Single and paired edits to a nanobody designed against Spx

The target was the transcriptional regulator Spx from Lactococcus taiwanensis: MIKFYFTTSSGSCRKAKAWLLKNNLPFEEINLKTTRLTKEELLHILSLTQNGTHEIISKGGKAYKSLSVDLEQMTLNELFDVLNQNRLLLKRPLLVDEDRLLIGYNEDDIRKFIPRHIRRIHKAQIDQQLSQEILQYN

The starting binder was a 114-residue nanobody (VHH): QVQLVESGGGLVQVGGSLRLSCVVSGSISSFIFEGWYRQAPGKRREMVADIFTDGYIFYAGSVKGRFTISRDNAKKTSYLQMNNVKPEDTGVYYCRLLSYGGYWGQGTQVTVSS

Predicted starting complex, target first:
């Protein structure tokens, strides 16, 4: 099950939601303004990052610039508390399933959430349609 | 500054066991977790196991029940005990330490032969 972490004011979140609906992928909506992260949720997201907690931190907004604490020196419990007190510190959207993490909207990378068997079906349908189109023009 | 060095990789027969070690050297003021990740040829790097500083442990579904992660804080060393190995476990195994930034070892090859 895909978890979709979002805010309603984000254009990138709207694009990600539209993509999920277009591809008929089930997802759970988690509104970052109204919902706290559980510790398990944070740990899972962190385990899926590649290069550090900085990957999920939005540095361009007032929430980051007003921080009185050093993110580089934080313990796990401090990070959990800071993020839940300032959930707009998180980059948006976050798409998370058992094995995959997408940070922000990227129309190429989001395709990794399409199940492999579905991609094989789509390929077969495309090949069949191309064969029929060739026959029409020959 | 911070360096991670894996050891213990090699050739192992299907159904066998292997223990990987990762020693952390250098100075780090705080970190979130240590973990083991692997990459098979032609595939993306995937999580195998993470051990968090508060004691929480995360395993990939494909290794749960067969692999065990542990840490010796005094030696600054994490271990991945691999039991009942399968051909699918073949790949380069990387240890990882996550803080604000992330640190990776250079990797150790594990090859499971039939």
């Amino acid at each position: 099950m895909i978890k979709f972490y979002f805010t309603t004011s984000s254009g990138s979140c709207r694009k990600a939601k539209a993509w999920l609906l277009k591809n008929n992928l089930p997802f759970e909506e988690i509104n970052l303004k109204t919902t706290r992260l559980t510790k398990e949720e944070l740990l899972h997201i962190l385990s899926l990052t590649q290069n550090g907690t900085h990957e999920i931190i939005s540095k361009g907004g007032k929430a980051y610039k007003s921080l009185s604490v050093d993110l580089e020196q934080m313990t796990l419990n401090e990070l959990f508390d800071v993020l839940n007190q300032n959930r707009l510190l998180l980059k948006r959207p976050l798409l998370v399933d058992e094995d995959r993490l997408l940070i922000g909207y990227n129309e190429d990378d989001i395709r990794k959430f399409i199940p492999r068997h579905i991609r094989r079906i789509h390929k077969a349908q495309i090949d069949q349609q191309l064969s029929q189109e060739i026959l029409q023009y020959n | 500054q911070v360096q991670l060095v894996e050891s213990g990789g090699g050739l192992v027969q299907v159904g066998g066991s292997l223990r990987l070690s990762c020693v952390v050297s250098g100075s780090i003021s705080s970190f979130i977790f240590e973990g083991w990740y692997r990459q098979a040829p032609g595939k993306r790097r995937e999580m195998v196991a993470d051990i968090f500083t508060d004691g929480y442990i995360f395993y990939a579904g494909s290794v749960k029940g067969r692999f065990t992660i542990s840490r010796d804080n005094a030696k600054k060393t994490s271990y991945l005990q691999m039991n009942n190995v399968k051909p699918e476990d073949t790949g380069v195994y990387y240890c990882r330490l996550l803080s604000y930034g992330g640190y990776w070892g250079q990797g150790t090859q594990v090859t499971v032969s039939s």

The site was largely helical, comprising target Lys39 to Ser47, the stretch from Thr49 to His54, and Leu71 to Leu76. The binder met it with all three CDR loops and part of its framework. Residues are numbered sequentially along each chain, not by an antibody scheme. All structures and outcomes were computed, with changes in binding judged by how a prediction model scored each interface. Each trial was compared with the parent sequence, the best design up to that point.

Trial 1 combined Tyr56→Phe in CDR2 with Ser99→Leu in CDR3 and was predicted to bind far worse. In the parent sequence, Tyr56 rested against target Leu43, and Ser99 formed a backbone-to-backbone hydrogen bond with target Thr53. The variant could not be placed reliably, so the effects of losing a hydroxyl at 56 and adding bulk at 99 could not be separated.

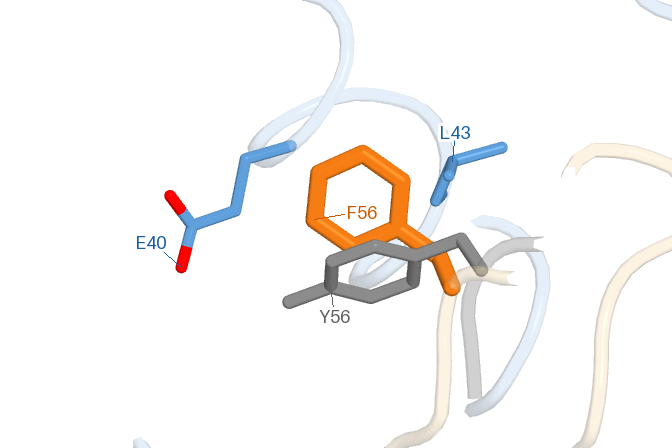
Tyr56→Phe beside target Glu40 and Leu43, with the old side chain gray, the new one orange and target residues blue, as in all close-ups. These views use one predicted model apiece and draw its polar contacts as dashes; the text follows the consensus of the predictions, so the two can differ.

Trial 2, Ser99→Gly, was inferior by the score. Glycine kept the backbone bond and gained a further hydrogen bond to target Thr53, but binder Leu98 lost contact with target Leu46. A more flexible backbone may have loosened the seating of that neighboring leucine.

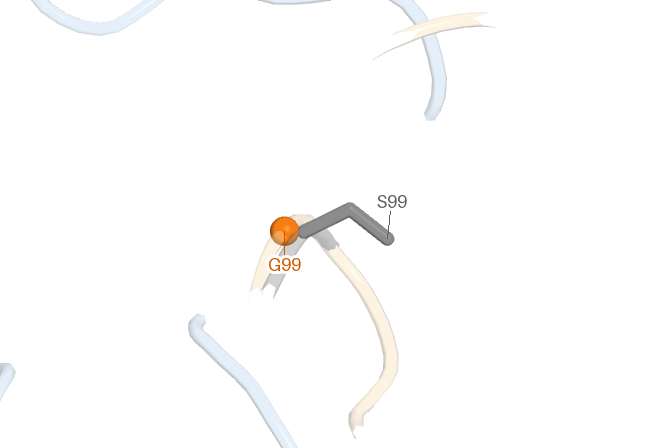
Ser99→Gly, with no target residue near enough to be drawn.

In trial 3, Phe52→Trp in CDR2 and Ser99→Pro made predicted binding much weaker. Phe52 had lain against target Leu43 and Leu76, and the variant's position was uncertain. Tryptophan may have crowded those leucines, while proline lacks a backbone NH and could have disturbed the pairing with Thr53. Either edit might have been responsible.

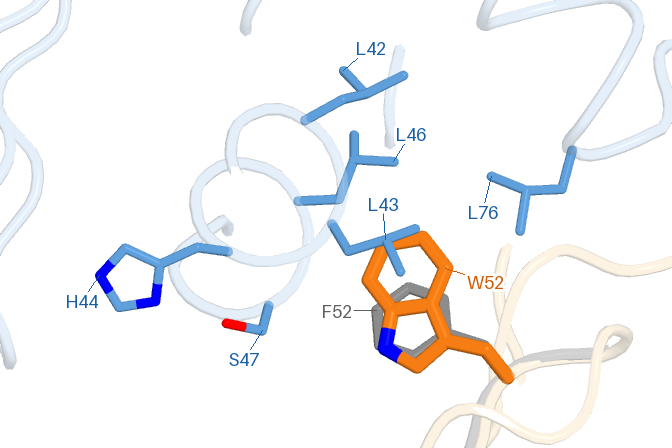
Phe52→Trp overlaid on the parent pose, among target Leu43, Leu46, Ser47 and Leu76.

Trial 4 paired Ile32→Leu in CDR1 with Tyr100→Arg in CDR3 and was predicted to bind far more weakly. Ile32 had touched target Leu76. Tyr100 had made backbone hydrogen bonds with target Thr53 and His54, lain against His54, Leu71 and Glu72, and hydrogen-bonded to Lys59. No dependable complex emerged. Losing this well-connected ring was a plausible cause, although the edits were not isolated.

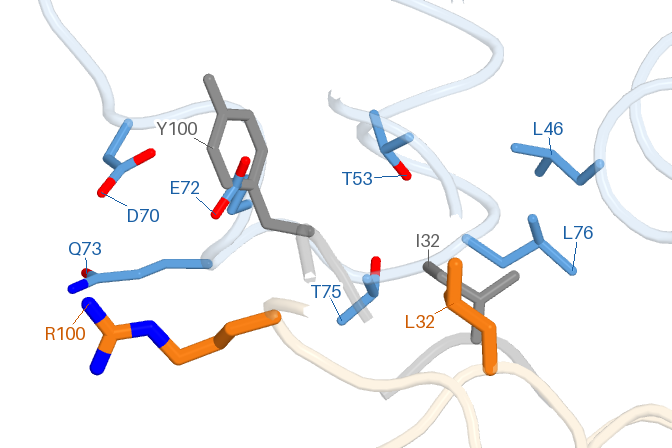
Tyr100→Arg and Ile32→Leu, with target residues including Thr53, Glu72 and Leu76.

Leu98→Tyr, the CDR3 edit of trial 5, was greatly inferior by the score. Leucine had nestled against target Leu46, Gly52 and Thr53. The new contacts could not be established, but a longer, rigid ring with a polar tip probably suited this close fit poorly.

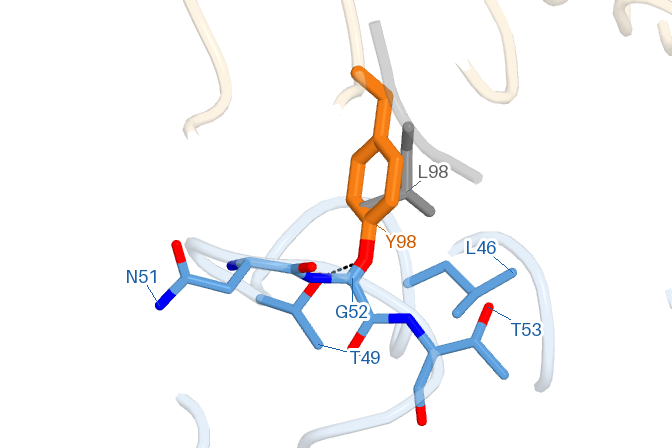
Leu98→Tyr near target Leu46, Gly52 and Thr53.

Trial 6 introduced Thr53→Leu in the binder's CDR2, and predicted binding was far weaker. This threonine had only grazed target Leu76, and the model found no convincing arrangement for the variant. So slight a contact did not explain the loss.

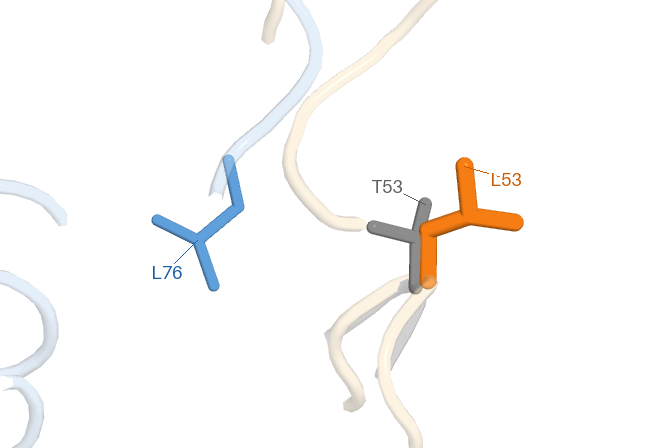
Binder Thr53→Leu beside target Leu76.

With Ser99→Gln, trial 7 was predicted to bind much worse. The binder's placement became unreliable. Since serine had bonded to target Thr53 through its backbone, a longer side chain may have offered little while disturbing the loop's shape.

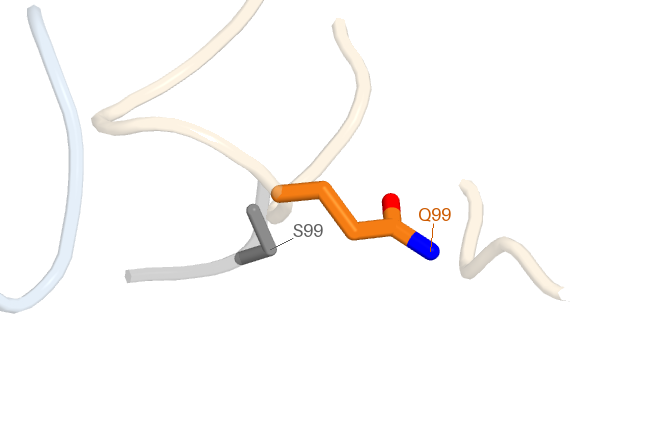
Ser99→Gln overlaid on the parent pose, with no target residue within drawing range.

Trial 8 joined Ser29→Met in CDR1 with Tyr56→Arg and was far inferior by the score. Ser29 had hydrogen-bonded to target Gln73, and Tyr56 had covered target Leu43. No trustworthy structure resulted. Methionine lacks serine's hydroxyl, and arginine may have brought positive charge near target Lys39, but neither explanation was tested alone.

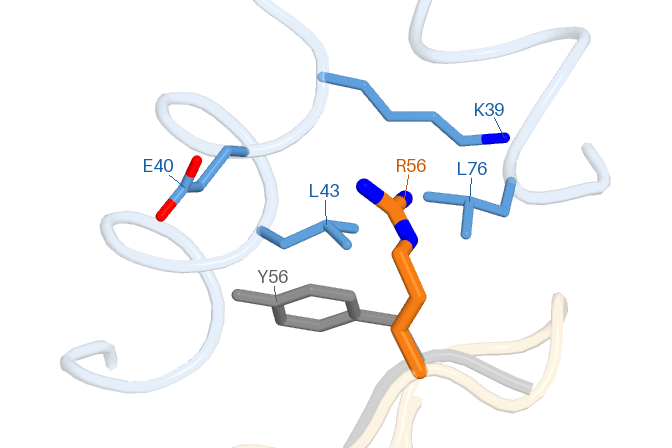
Tyr56→Arg overlaid on the parent pose, near target Lys39, Glu40, Leu43 and Leu76.

Predicted binding was much weaker for Tyr100→Lys in trial 9. The complex was again poorly defined. Like arginine, lysine replaced the ring that had lain against target His54, Leu71 and Glu72 with a flexible cation, here a likely mismatch for nearby target Lys59. The proximity of Glu72 evidently did not compensate.

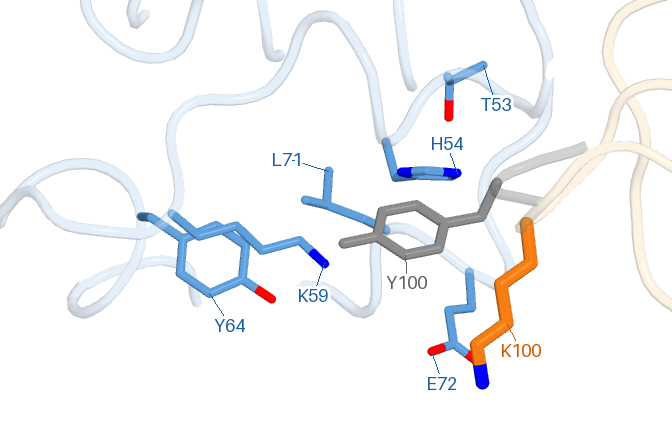
Tyr100→Lys overlaid on the parent pose, with target residues including His54, Lys59, Leu71 and Glu72.

Trial 10, Asp54→Val in CDR2, was predicted to bind more weakly. Aspartate had formed a salt bridge with target Lys39 and touched Leu76. Although the variant's contacts were uncertain, valine cannot pair with lysine, and the missing charge probably outweighed any hydrophobic benefit.

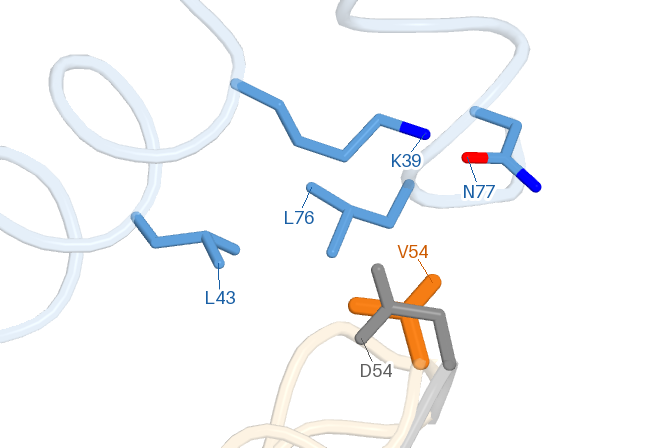
Asp54→Val near target Lys39, Leu43 and Leu76.

In trial 11, Ser99→Tyr was predicted to bind far worse. The backbone pairing with target Thr53 could no longer be modelled with confidence. Every replacement at 99 had fared poorly, and the single edits suggested that the loop needed a small side chain, though more than glycine offered.

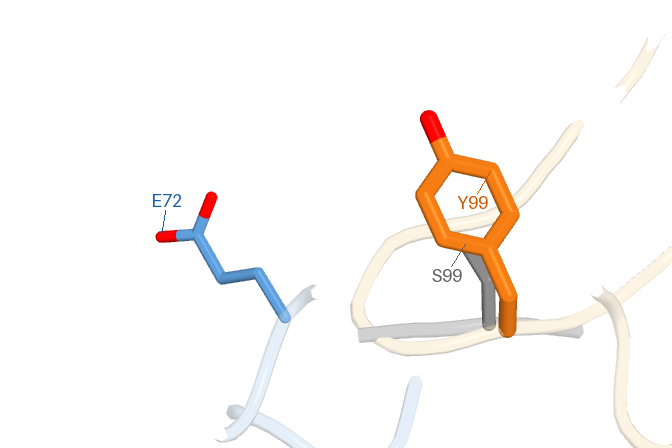
Ser99→Tyr beside target Glu72.

Arg96→Trp in CDR3 left trial 12 markedly inferior by the score. Arginine had hydrogen-bonded to target Thr49 and to the backbone of Thr49 and Gln50. The variant lacked a well-defined binding mode. Tryptophan probably could not reproduce the reach and multiple donors with which arginine engaged this loop.

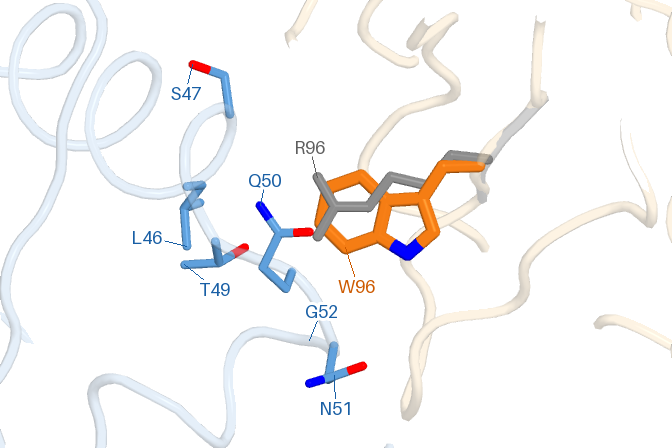
Arg96→Trp overlaid on the parent pose, with target residues including Ser47, Thr49 and Gln50.

Trial 13 introduced Phe58→Met in CDR2 and was predicted to bind better. Phenylalanine had contacted target His44, whereas methionine reached both His44 and Leu43. Its flexible, nonpolar chain may have followed the helix surface more closely than a rigid ring. This variant became the parent sequence.

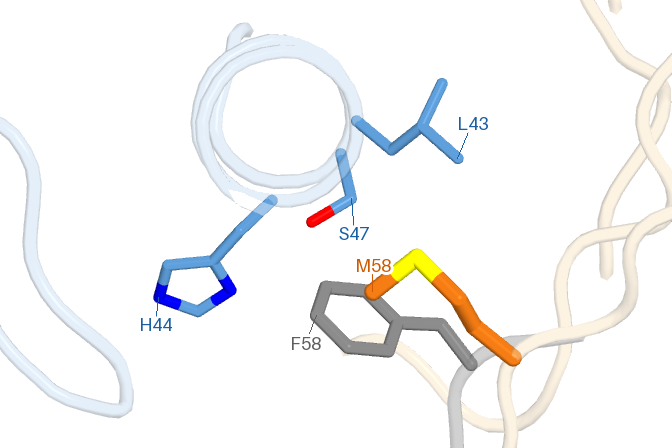
Phe58→Met against target Leu43, His44 and Ser47.

In trial 14, Phe33→Ala in CDR1 made predicted binding stronger. Phenylalanine had pressed against target Leu46 and Ser47, while alanine made no consistent contact. Elsewhere, binder Ile32 gained contact with target Thr75 and framework Trp104 with target Gln50, although binder Arg96 lost a hydrogen bond to the Ser47 backbone. Removing the ring may have let the surrounding residues settle more favorably. The edit was carried forward alongside Met58.

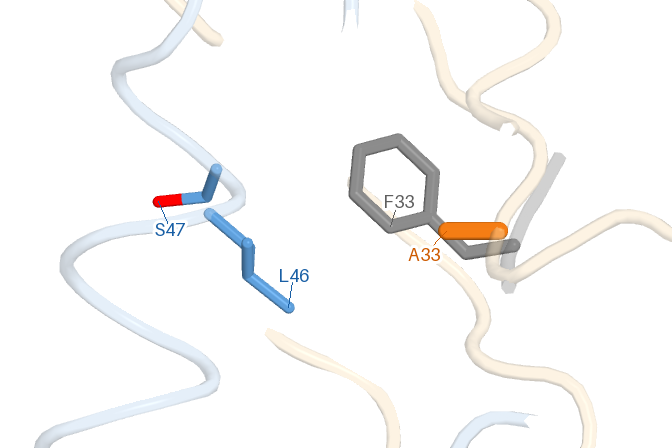
Phe33→Ala beside target Leu46 and Ser47.

Trial 15 combined Gly101→His and Gly102→Ala in CDR3 and was predicted to bind more tightly. Histidine, like the glycine before it, only brushed target Asn51, Gly52 and His54. Ala102 kept the backbone hydrogen bond with Asn51 and added a packing contact with it, while binder Ser30 lost its packing against target Gln73. The added methyl or a stiffer loop could have helped, but neither edit could be credited individually. Both were retained.

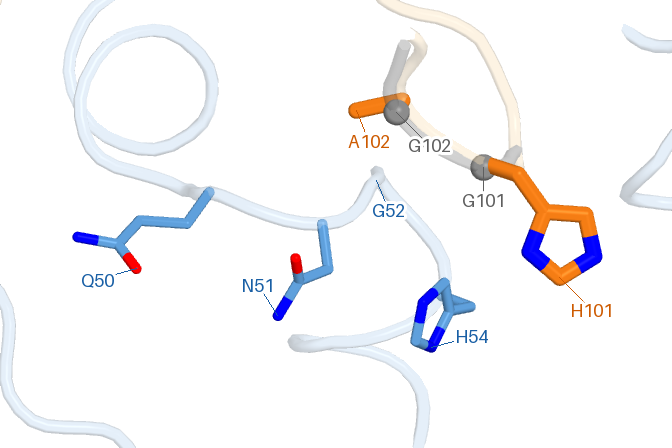
Gly102→Ala and Gly101→His near target Gln50, Asn51, Gly52 and His54.

The best design carried Phe33→Ala, Phe58→Met, Gly101→His and Gly102→Ala. Its interface was modelled confidently, and it was predicted to bind far better than the starting nanobody.

Its sequence was: QVQLVESGGGLVQVGGSLRLSCVVSGSISSFIAEGWYRQAPGKRREMVADIFTDGYIMYAGSVKGRFTISRDNAKKTSYLQMNNVKPEDTGVYYCRLLSYHAYWGQGTQVTVSS

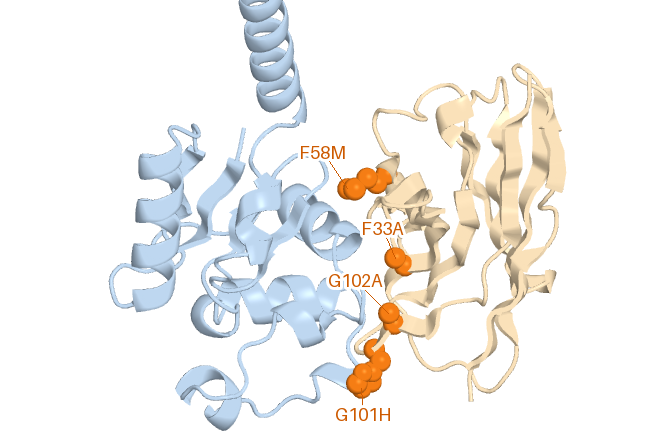
The final complex, with the target pale blue, the binder pale orange and side chains differing from the start shown as orange spheres.

Overall, the predictions favored a CDR3 that paired its backbone with target Asn51, Thr53 and His54. This went with arginine at binder position 96 to bond to the target backbone, leucine at 98 against target Leu46, serine at 99, and tyrosine at 100 against target His54 and Leu71. Framework Tyr37 and Trp104 added bonds to the backbone of target Ser47 and Gln50. Target Leu43 and Leu76 were covered by binder Ile32, Phe52 and Tyr56, each edited only in combination, and by the flexible Met58 at Leu43. The predictions also favored an acid at binder position 54 facing target Lys39, a small residue at 33, and histidine and alanine together at 101 and 102. They disfavored large aromatics at 96 and 98, glycine or larger side chains at 99, positive charge at 100, leucine at binder position 53, and loss of the salt bridge.